The site on this target, a septal ring lytic transglycosylase RlpA family protein from Nibrella, posed a mixed chemical problem. Aromatic rings lay among acidic and basic side chains and glycine-rich loops, so a binder had to cover greasy surface while accommodating the polar groups beside it. All structures and binding effects here were predicted from computer models of the interface, not measured.

Target sequence: MIFHNRLGKQSGTLSGRNLILGLCCMVYLAACNATTSSDTQKVLETQNGMATYYSKWFQGKETANGENFDNRDPTAAHRTYPLGTVVRVTNLEEGGKSVVVRINDRGPYGENWEEGTIIDLSQAAAKQLGMMKDGQVDVKVEVLTWGDNQRVDEPK

Starting design, a 64-residue minibinder: MKVEDLTEDELWELFNEKPEEFAKLVKESGKSLEEMVSILKEKGLYKRKPSQVDDFLKEELGEK

Predicted starting complex, target first:
């Protein structure tokens, strides 16, 4: 019967894909097989809130750590984390998409902060989270490495 | 066209993706900083990115 032959193939393929996919997720968190992921997977702090992303207006403007903002870089603004802090941001509205970014700027400020927005992402980071259409999504922010508030002192 | 004639979604896309066009539109409107803040709050642009919109308006219309 054509029906059960196709089902069997599909089931076998899905089983293999699911196993590999689960392993990849675990590897990213625990042991990405590669040795590096497990060394950096300790979560030092977790904060839940909302994320938005930068307008292209900010391209080339100086960030709080002295860099020129580039929407293509995996960076973000946070009010209080030390500059240089590396965080993983997970989109809580879309199947666990996540991105790792470095805090190089300050914000968000004002009423947006009071309404729970905790992080502004570069557009590259926001695209990786799948949030460009929504513009603002609930996220989990997990600190992987604390920064040291160093500014870029090079005139480049 | 005028800022008042744009929908929230049009303003959102314009600010995020075509900020130079938006800046030109805002500057040519002849409105004060305070007037433009009021218009953009009414349109809903401030709800998502109030600090970014504030920085933008202060630079394009505002004072030092």
């Amino acid at each position: 019967m054509i029906f059960h032959n196709r089902l069997g193939k599909q089931s076998g393929t899905l089983s293999g894909r699911n196993l590999i996919l689960g392993l990849c997720c675990m590897v990213y968190l625990a042991a990405c097989n590669a040795t590096t992921s497990s060394d950096t997977q300790k979560v030092l702090e977790t904060q839940n809130g909302m994320a938005t992303y930068y307008s292209k207006w900010f391209q080339g403007k100086e960030t709080a750590n002295g860099e020129n903002f580039d929407n293509r870089d995996p960076t973000a603004a946070h009010r209080t984390y030390p500059l240089g802090t590396v965080v993983r941001v997970t989109n809580l509205e879309e199947g666990g998409k996540s991105v790792v970014v470095r805090i190089n700027d300050r914000g968000p400020y004002g009423e947006n902060w009071e309404e729970g927005t905790i992080i502004d992402l570069s557009q590259a980071a926001a695209k990786q989270l799948g949030m460009m259409k929504d513009g603002q999504v609930d996220v989990k922010v997990e600190v992987l490495t604390w920064g040291d508030n160093q500014r870029v002192d090079e005139p480049k | 066209m005028k800022v008042e004639d744009l929908t929230e979604d049009e303003l959102w896309e314009l600010f995020n993706e075509k900020p130079e066009e938006f800046a030109k539109l805002v500057k040519e409107s002849g409105k004060s900083l305070e007037e433009m803040v009021s218009i953009l709050k009414e349109k809903g642009l401030y709800k998502r990115k109030p600090s970014q919109v504030d920085d933008f308006l202060k630079e394009e219309l505002g004072e030092k």

Each trial made replacements in the binder and was compared with the baseline, the best design up to then.

## Trial 1

K49R/E59D was disfavored by the calculation. The binder's loop residue Lys49 had hydrogen-bonded to the backbone of target Tyr53, while Glu59, in helix 4, lay against target Trp57 and formed a salt bridge with Lys61. Both replacements kept their charge but altered their reach. The variant could not be placed reliably, leaving the cause open.

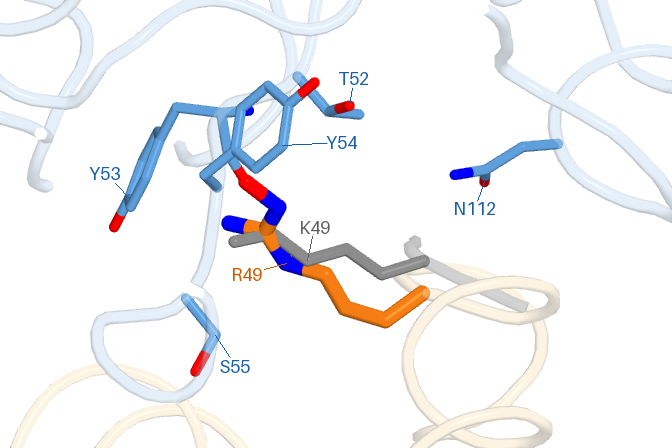
K49R near target Thr52 and Tyr53, with the old side chain gray, the new one orange and target residues blue. Dashes in these pictures mark polar contacts in a single prediction; the text goes by what most predictions agree on, which may be fewer bonds.

## Trial 2

The calculation disfavored R48K/S51Y/E59F. In the binder's loop, Lys48 hydrogen-bonded to the backbone of target Asp134, and in helix 4, Tyr51 settled against target Tyr109 and Asn112, both improving on glancing contacts. Phe59 still met target Trp57 but could not pair with Lys61. Losing that salt bridge may have outweighed the gains.

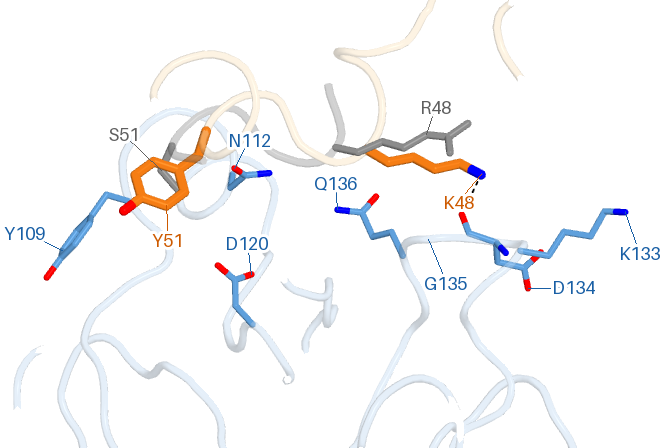
R48K and S51Y among target Tyr109, Asn112, Asp134 and Gln136.

## Trial 3

W12Y/Q52E was strongly disfavored, and no dependable pose emerged. The binder's Trp12, in helix 1, had rested on target Tyr53 and Gly135. Its Gln52, in helix 4, had hydrogen-bonded to the backbone of target Tyr53 and Ser55. A glutamine amide can donate hydrogen bonds and a charged glutamate cannot, which offered one plausible explanation.

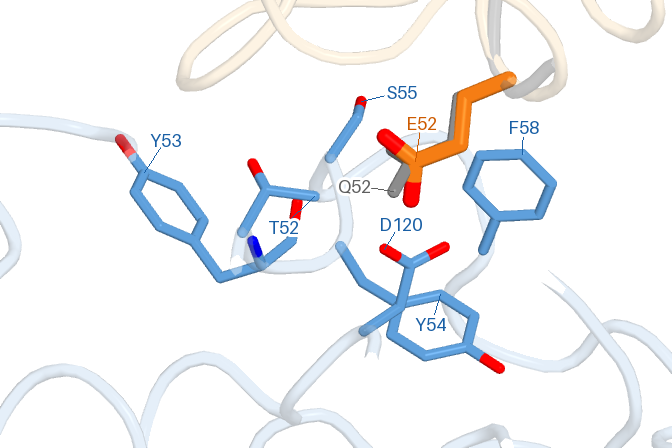
Q52E, laid onto the earlier pose, beside target Tyr53, Ser55 and Phe58.

## Trial 4

W12R/P50A was favored by the calculation and became the baseline. The binder's Arg12 had no lasting contact where tryptophan had packed, and Ala50, in helix 4, only grazed target Glu111 and Asn112, whereas proline had leaned on Asn112. These contacts did not explain the gain, although removing proline may have relaxed the neighboring backbone.

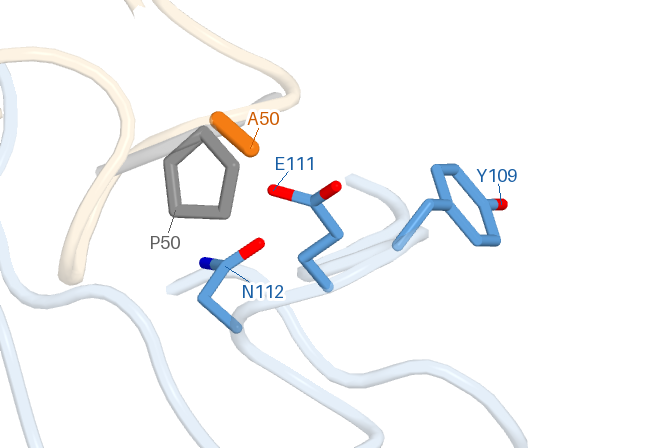
P50A beside target Glu111 and Asn112.

## Trial 5

With F15Y/K64E, the calculation strongly disfavored the design and found no reliable placement. The binder's Phe15, in helix 1, had met target Ser55 through both packing and a backbone hydrogen bond, while terminal Lys64 had no regular partner. Either the added hydroxyl or the charge reversal could have been responsible.

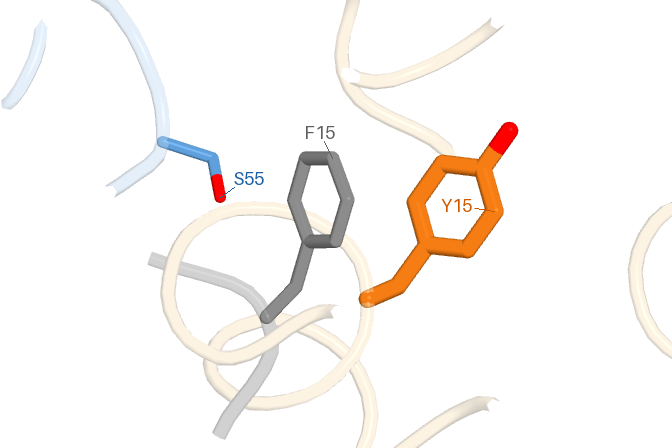
F15Y, laid onto the earlier pose, next to target Ser55.

## Trial 6

Y46F/R48K/A50K was disfavored. The binder's Arg48 had hydrogen-bonded to target Asn112, Asp134 and Gln136, but lysine retained only packing against Gln136. Lys50 merely skimmed the target's acidic Glu111 and Glu115, and loop position 46 had no steady partner with either ring. The lost hydrogen bonds may have mattered, as may the lost contact between binder Asp55 and target Phe58.

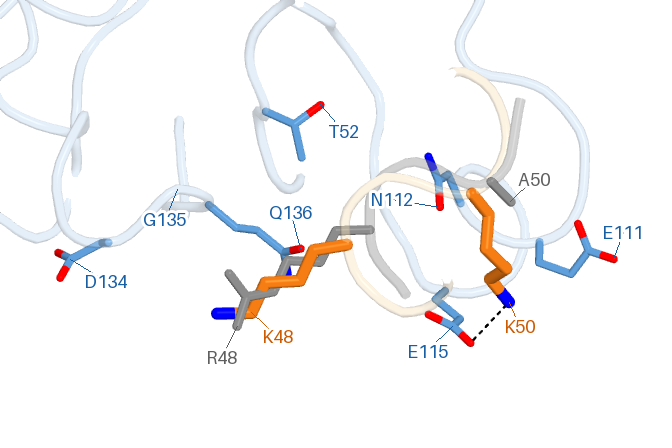
R48K and A50K near target Glu111, Asn112, Glu115, Asp134 and Gln136.

## Trial 7

The calculation came out strongly against E4K/A50S. Binder position 4, in a loop near the N terminus, stayed clear of the target. The binder shifted, however, bringing its Ser50 against target Ser55, away from the Glu111 and Asn112 that alanine had brushed. New hydrogen bonds formed, but binder Phe15 lost its hold on target Ser55 and binder Asn16 its packing on Tyr53, apparently a poor exchange.

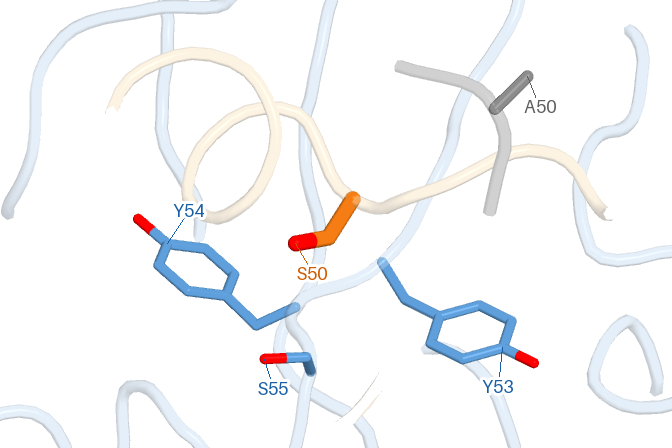
A50S near target Tyr53, Tyr54 and Ser55, with the old binder laid onto the new pose.

## Trial 8

The calculation favored E20D/S51D/E60I, making it the baseline. The binder's Ser51 had simply touched target Tyr109, whereas Asp51 hydrogen-bonded to its backbone. A short carboxylate is well suited to accepting a bond from a backbone NH, so this may have helped. Binder position 20, in helix 2, stayed out of contact, and Ile60, in helix 4, gave up glutamate's hydrogen bond to target Trp57.

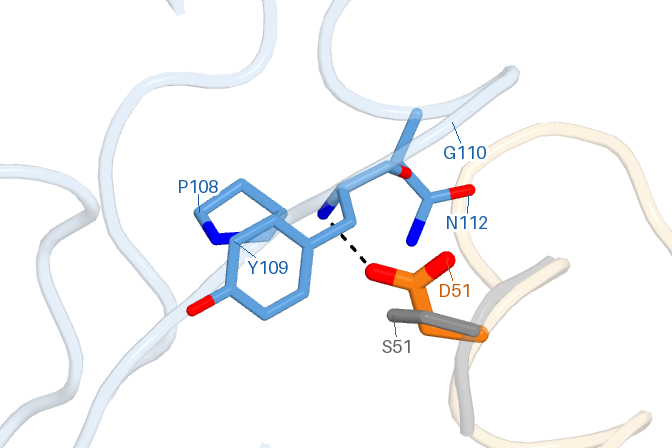
S51D beside target Pro108, Tyr109 and Gly110.

## Trial 9

E8L/R48I/D55R was favored and carried forward as the baseline. In helix 4, the binder's Arg55 lay against target Phe58, which aspartate had hardly reached. Binder Ile48 kept the backbone hydrogen bond to target Asn112 but lost packing on Gln136, and position 8, in helix 1, remained out of contact.

Elsewhere, binder Arg12 engaged target Lys133 and Gly135, and binder Tyr46 paired backbones with Asn112. The benefit may therefore have come from better overall seating.

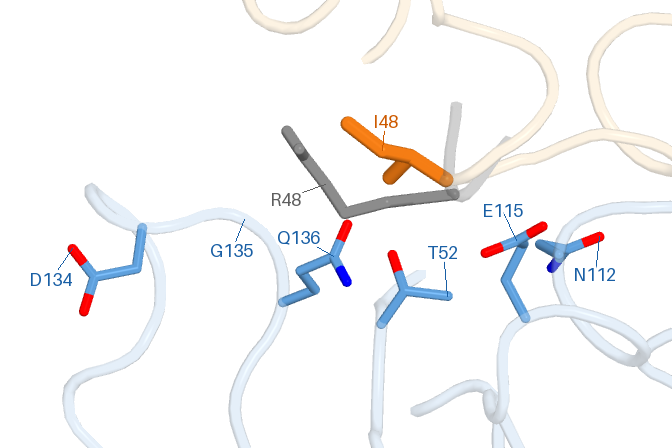
R48I near target Asn112, Asp134 and Gln136.

## Trial 10

F15Y/R55L/E59D was disfavored by the calculation. The binder's Tyr15 preserved the contacts with target Ser55, and Leu55 still met target Phe58. Asp59 stayed on target Trp57 but, one carbon shorter than glutamate, no longer bridged to Lys61, a likely cost. Binder Ile48 also lost its bond to target Asn112.

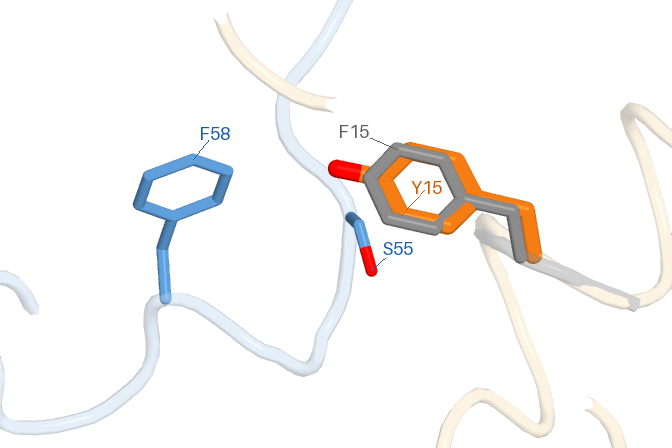
F15Y with target Ser55 and Phe58.

## Trial 11

E17I/E59Q proved strongly disfavored, with no trustworthy pose. The binder's Glu17, in helix 1, had formed a salt bridge with target Lys56 and a hydrogen bond with Gln123, while binder Glu59 had paired with target Lys61. Neutralizing both acids probably left the two lysines without good partners.

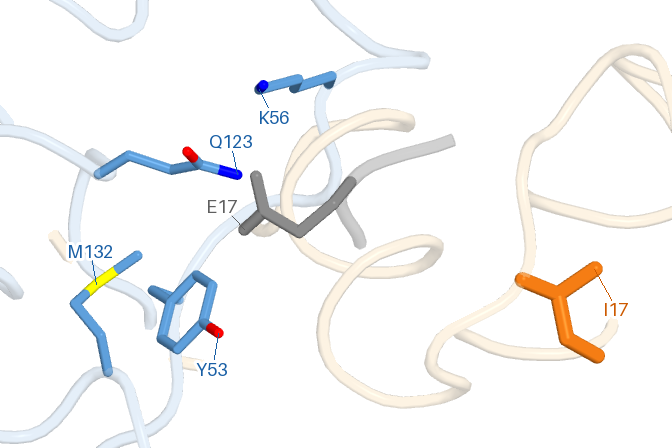
E17I, laid onto the earlier pose, near target Lys56 and Gln123.

## Trial 12

The calculation strongly disfavored K49P/D51S/R55E. The binder's Pro49, lacking a donor, lost the hydrogen bond to the backbone of target Tyr53, and Ser51 lost the one to Tyr109. Binder Glu55 still touched target Phe58, but Arg12 lost its contacts. Removing the acid at 51 relieved a like-charge approach to target Asp120, evidently too little compensation.

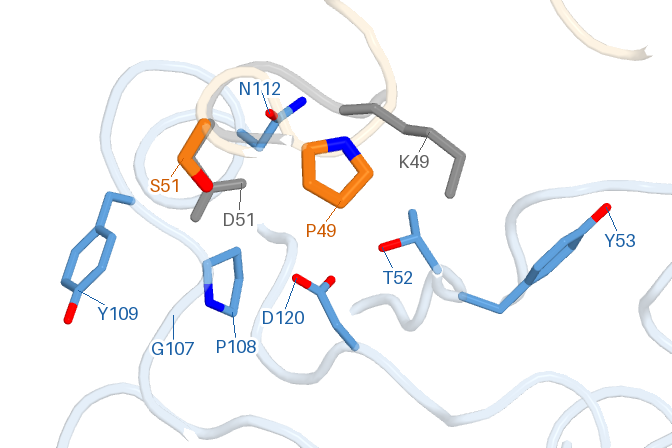
K49P and D51S among target Tyr53, Tyr109, Asn112 and Asp120.

## Trial 13

K47G/K49D/D51E also emerged strongly disfavored. In the binder's loop, Gly47 gave up lysine's contacts with target Glu111 and Glu115. Asp49 lost the bond to target Tyr53 and put negative charge near Asp120, while Glu51 kept the bond to target Tyr109. Stripping two lysines from this acidic neighborhood seemed the likelier problem.

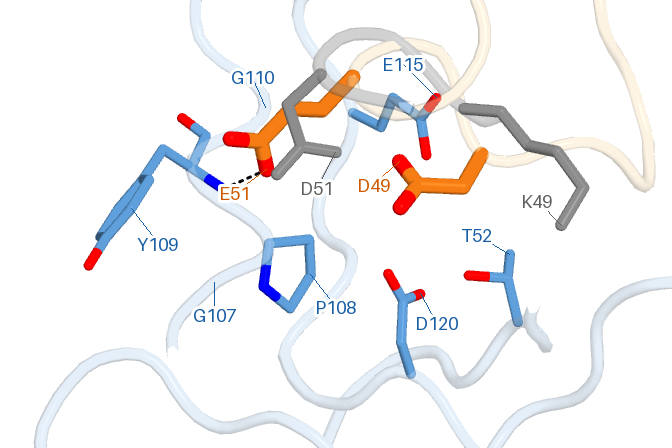
K49D and D51E near target Tyr109, Glu115 and Asp120.

## Trial 14

For P19G/I48R/K64Q, the calculation was unfavorable. The binder's Pro19, in helix 2, had nestled against target Lys56 and Trp57, but glycine only brushed Trp57. Binder Arg48 regained contacts with target Asp134 and Gln136, and position 64 still had none. Binder Arg12 disengaged and Asn16 lost a hydrogen bond to target Tyr53, suggesting that the proline's removal may have loosened helix 1.

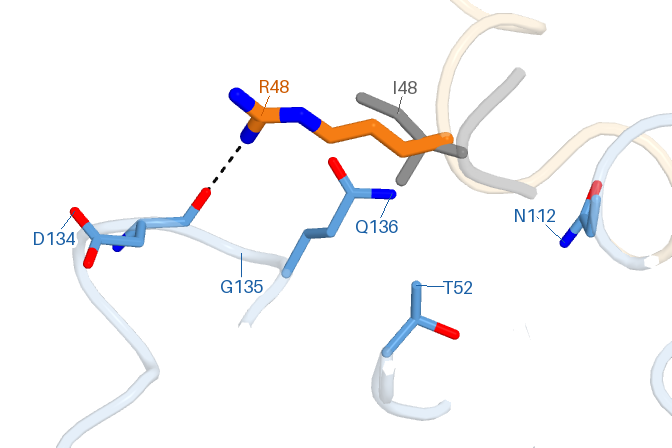
I48R beside target Asn112, Asp134 and Gln136.

## Trial 15

I48V/K49R was disfavored by the calculation. The binder's Arg49 kept the bond to target Tyr53 and added packing on Thr52, while the smaller Val48 lost the backbone bond to target Asn112. A side chain can influence its backbone's position, so valine may have seated the loop less well. Arginine, also present in trial 1, could not be cleared either.

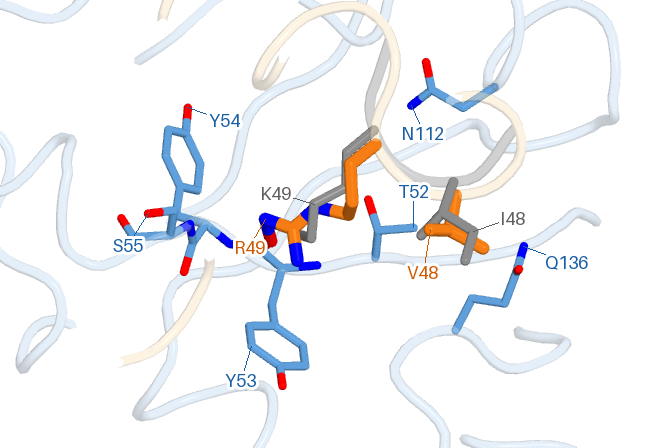
I48V and K49R near target Thr52, Tyr53 and Asn112.

## Trial 16

F15N/K49S/Q52W was heavily disfavored. The binder's Asn15 kept the backbone bond to target Ser55 but lost the packing, and short Ser49 no longer bonded to target Tyr53. Trp52 lay against target Ser55 and Trp57 without glutamine's two hydrogen bonds. Binder residues 48 and 50 also lost bonds to target Asn112. Added aromatic surface apparently could not replace this network.

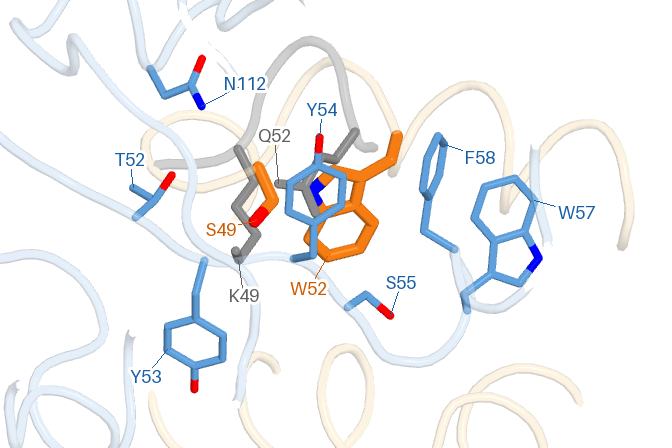
K49S and Q52W among target Tyr53, Ser55, Trp57 and Phe58.

## Trial 17

The calculation strongly disfavored E17K/A50R. The binder's Lys17 lost the salt bridge to target Lys56 and the bond to Gln123, as expected of a charge reversal. Arg50 gained a salt bridge with target Glu111 but lost alanine's packing and backbone bond to Asn112. Binder Tyr46 also lost its pairing with Asn112, so the bulky arginine may have displaced the loop.

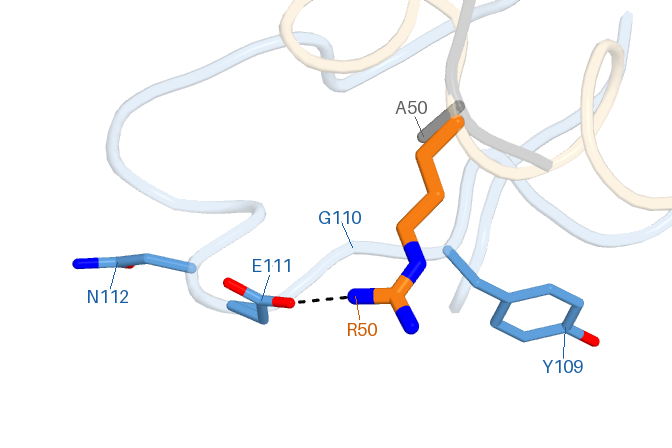
A50R beside target Gly110, Glu111 and Asn112.

## Trial 18

Y46D/I48K/Q52E was strongly disfavored by the calculation, which yielded no reliable pose. The binder's Tyr46 and Ile48 had both bonded to target Asn112 through their backbones, and Gln52 to the backbone of target Tyr53 and Ser55. The result echoed trial 3, again casting suspicion on glutamate at 52 without isolating it.

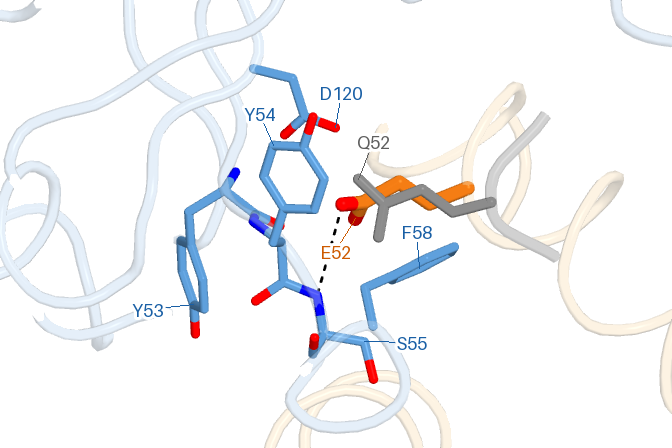
Q52E near target Tyr53, Ser55 and Phe58.

## The best design and its lessons

The best design came from trial 9 and carried E8L/W12R/E20D/R48I/P50A/S51D/D55R/E60I. The calculation favored it by a wide margin over the start and modelled its interface with confidence.

Final sequence: MKVEDLTLDELRELFNEKPDEFAKLVKESGKSLEEMVSILKEKGLYKIKADQVDRFLKEILGEK

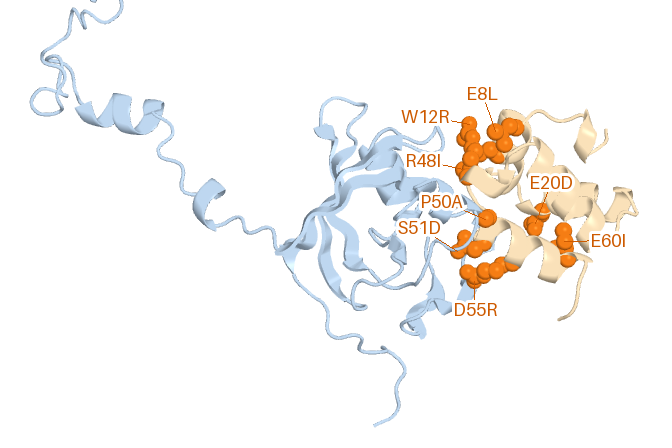
The final complex, with the target pale blue, the binder pale orange and side chains that differ from the start as orange spheres.

Every trial combined replacements, so individual preferences remained inferences. The predictions favored a binder that hydrogen-bonded extensively to the target's backbone: Gln52 to target Tyr53 and Ser55, Lys49 to Tyr53, Arg12 to Lys133, and Asp51 to Tyr109, despite nearby Asp120. They also favored glutamates at binder positions 17 and 59, facing target Lys56 and Lys61.

In the favored arrangement, binder Pro19, Phe56, Glu59 and Ile60 covered target Trp57, and long Arg55 reached Phe58. Binder Phe15 and Asn16 held the stretch from target Tyr53 to Lys56. The backbones of binder Tyr46, Ile48 and a small Ala50 gathered around target Asn112, with binder Lys47 beside the target's Glu111 and Glu115.

The predictions argued against designs that shortened, neutralized or reversed the salt-bridging glutamates, replaced Gln52 or Lys49, or put larger or polar side chains in place of Ala50. A new contact was generally a poor bargain when it came with the loss of existing hydrogen bonds or salt bridges.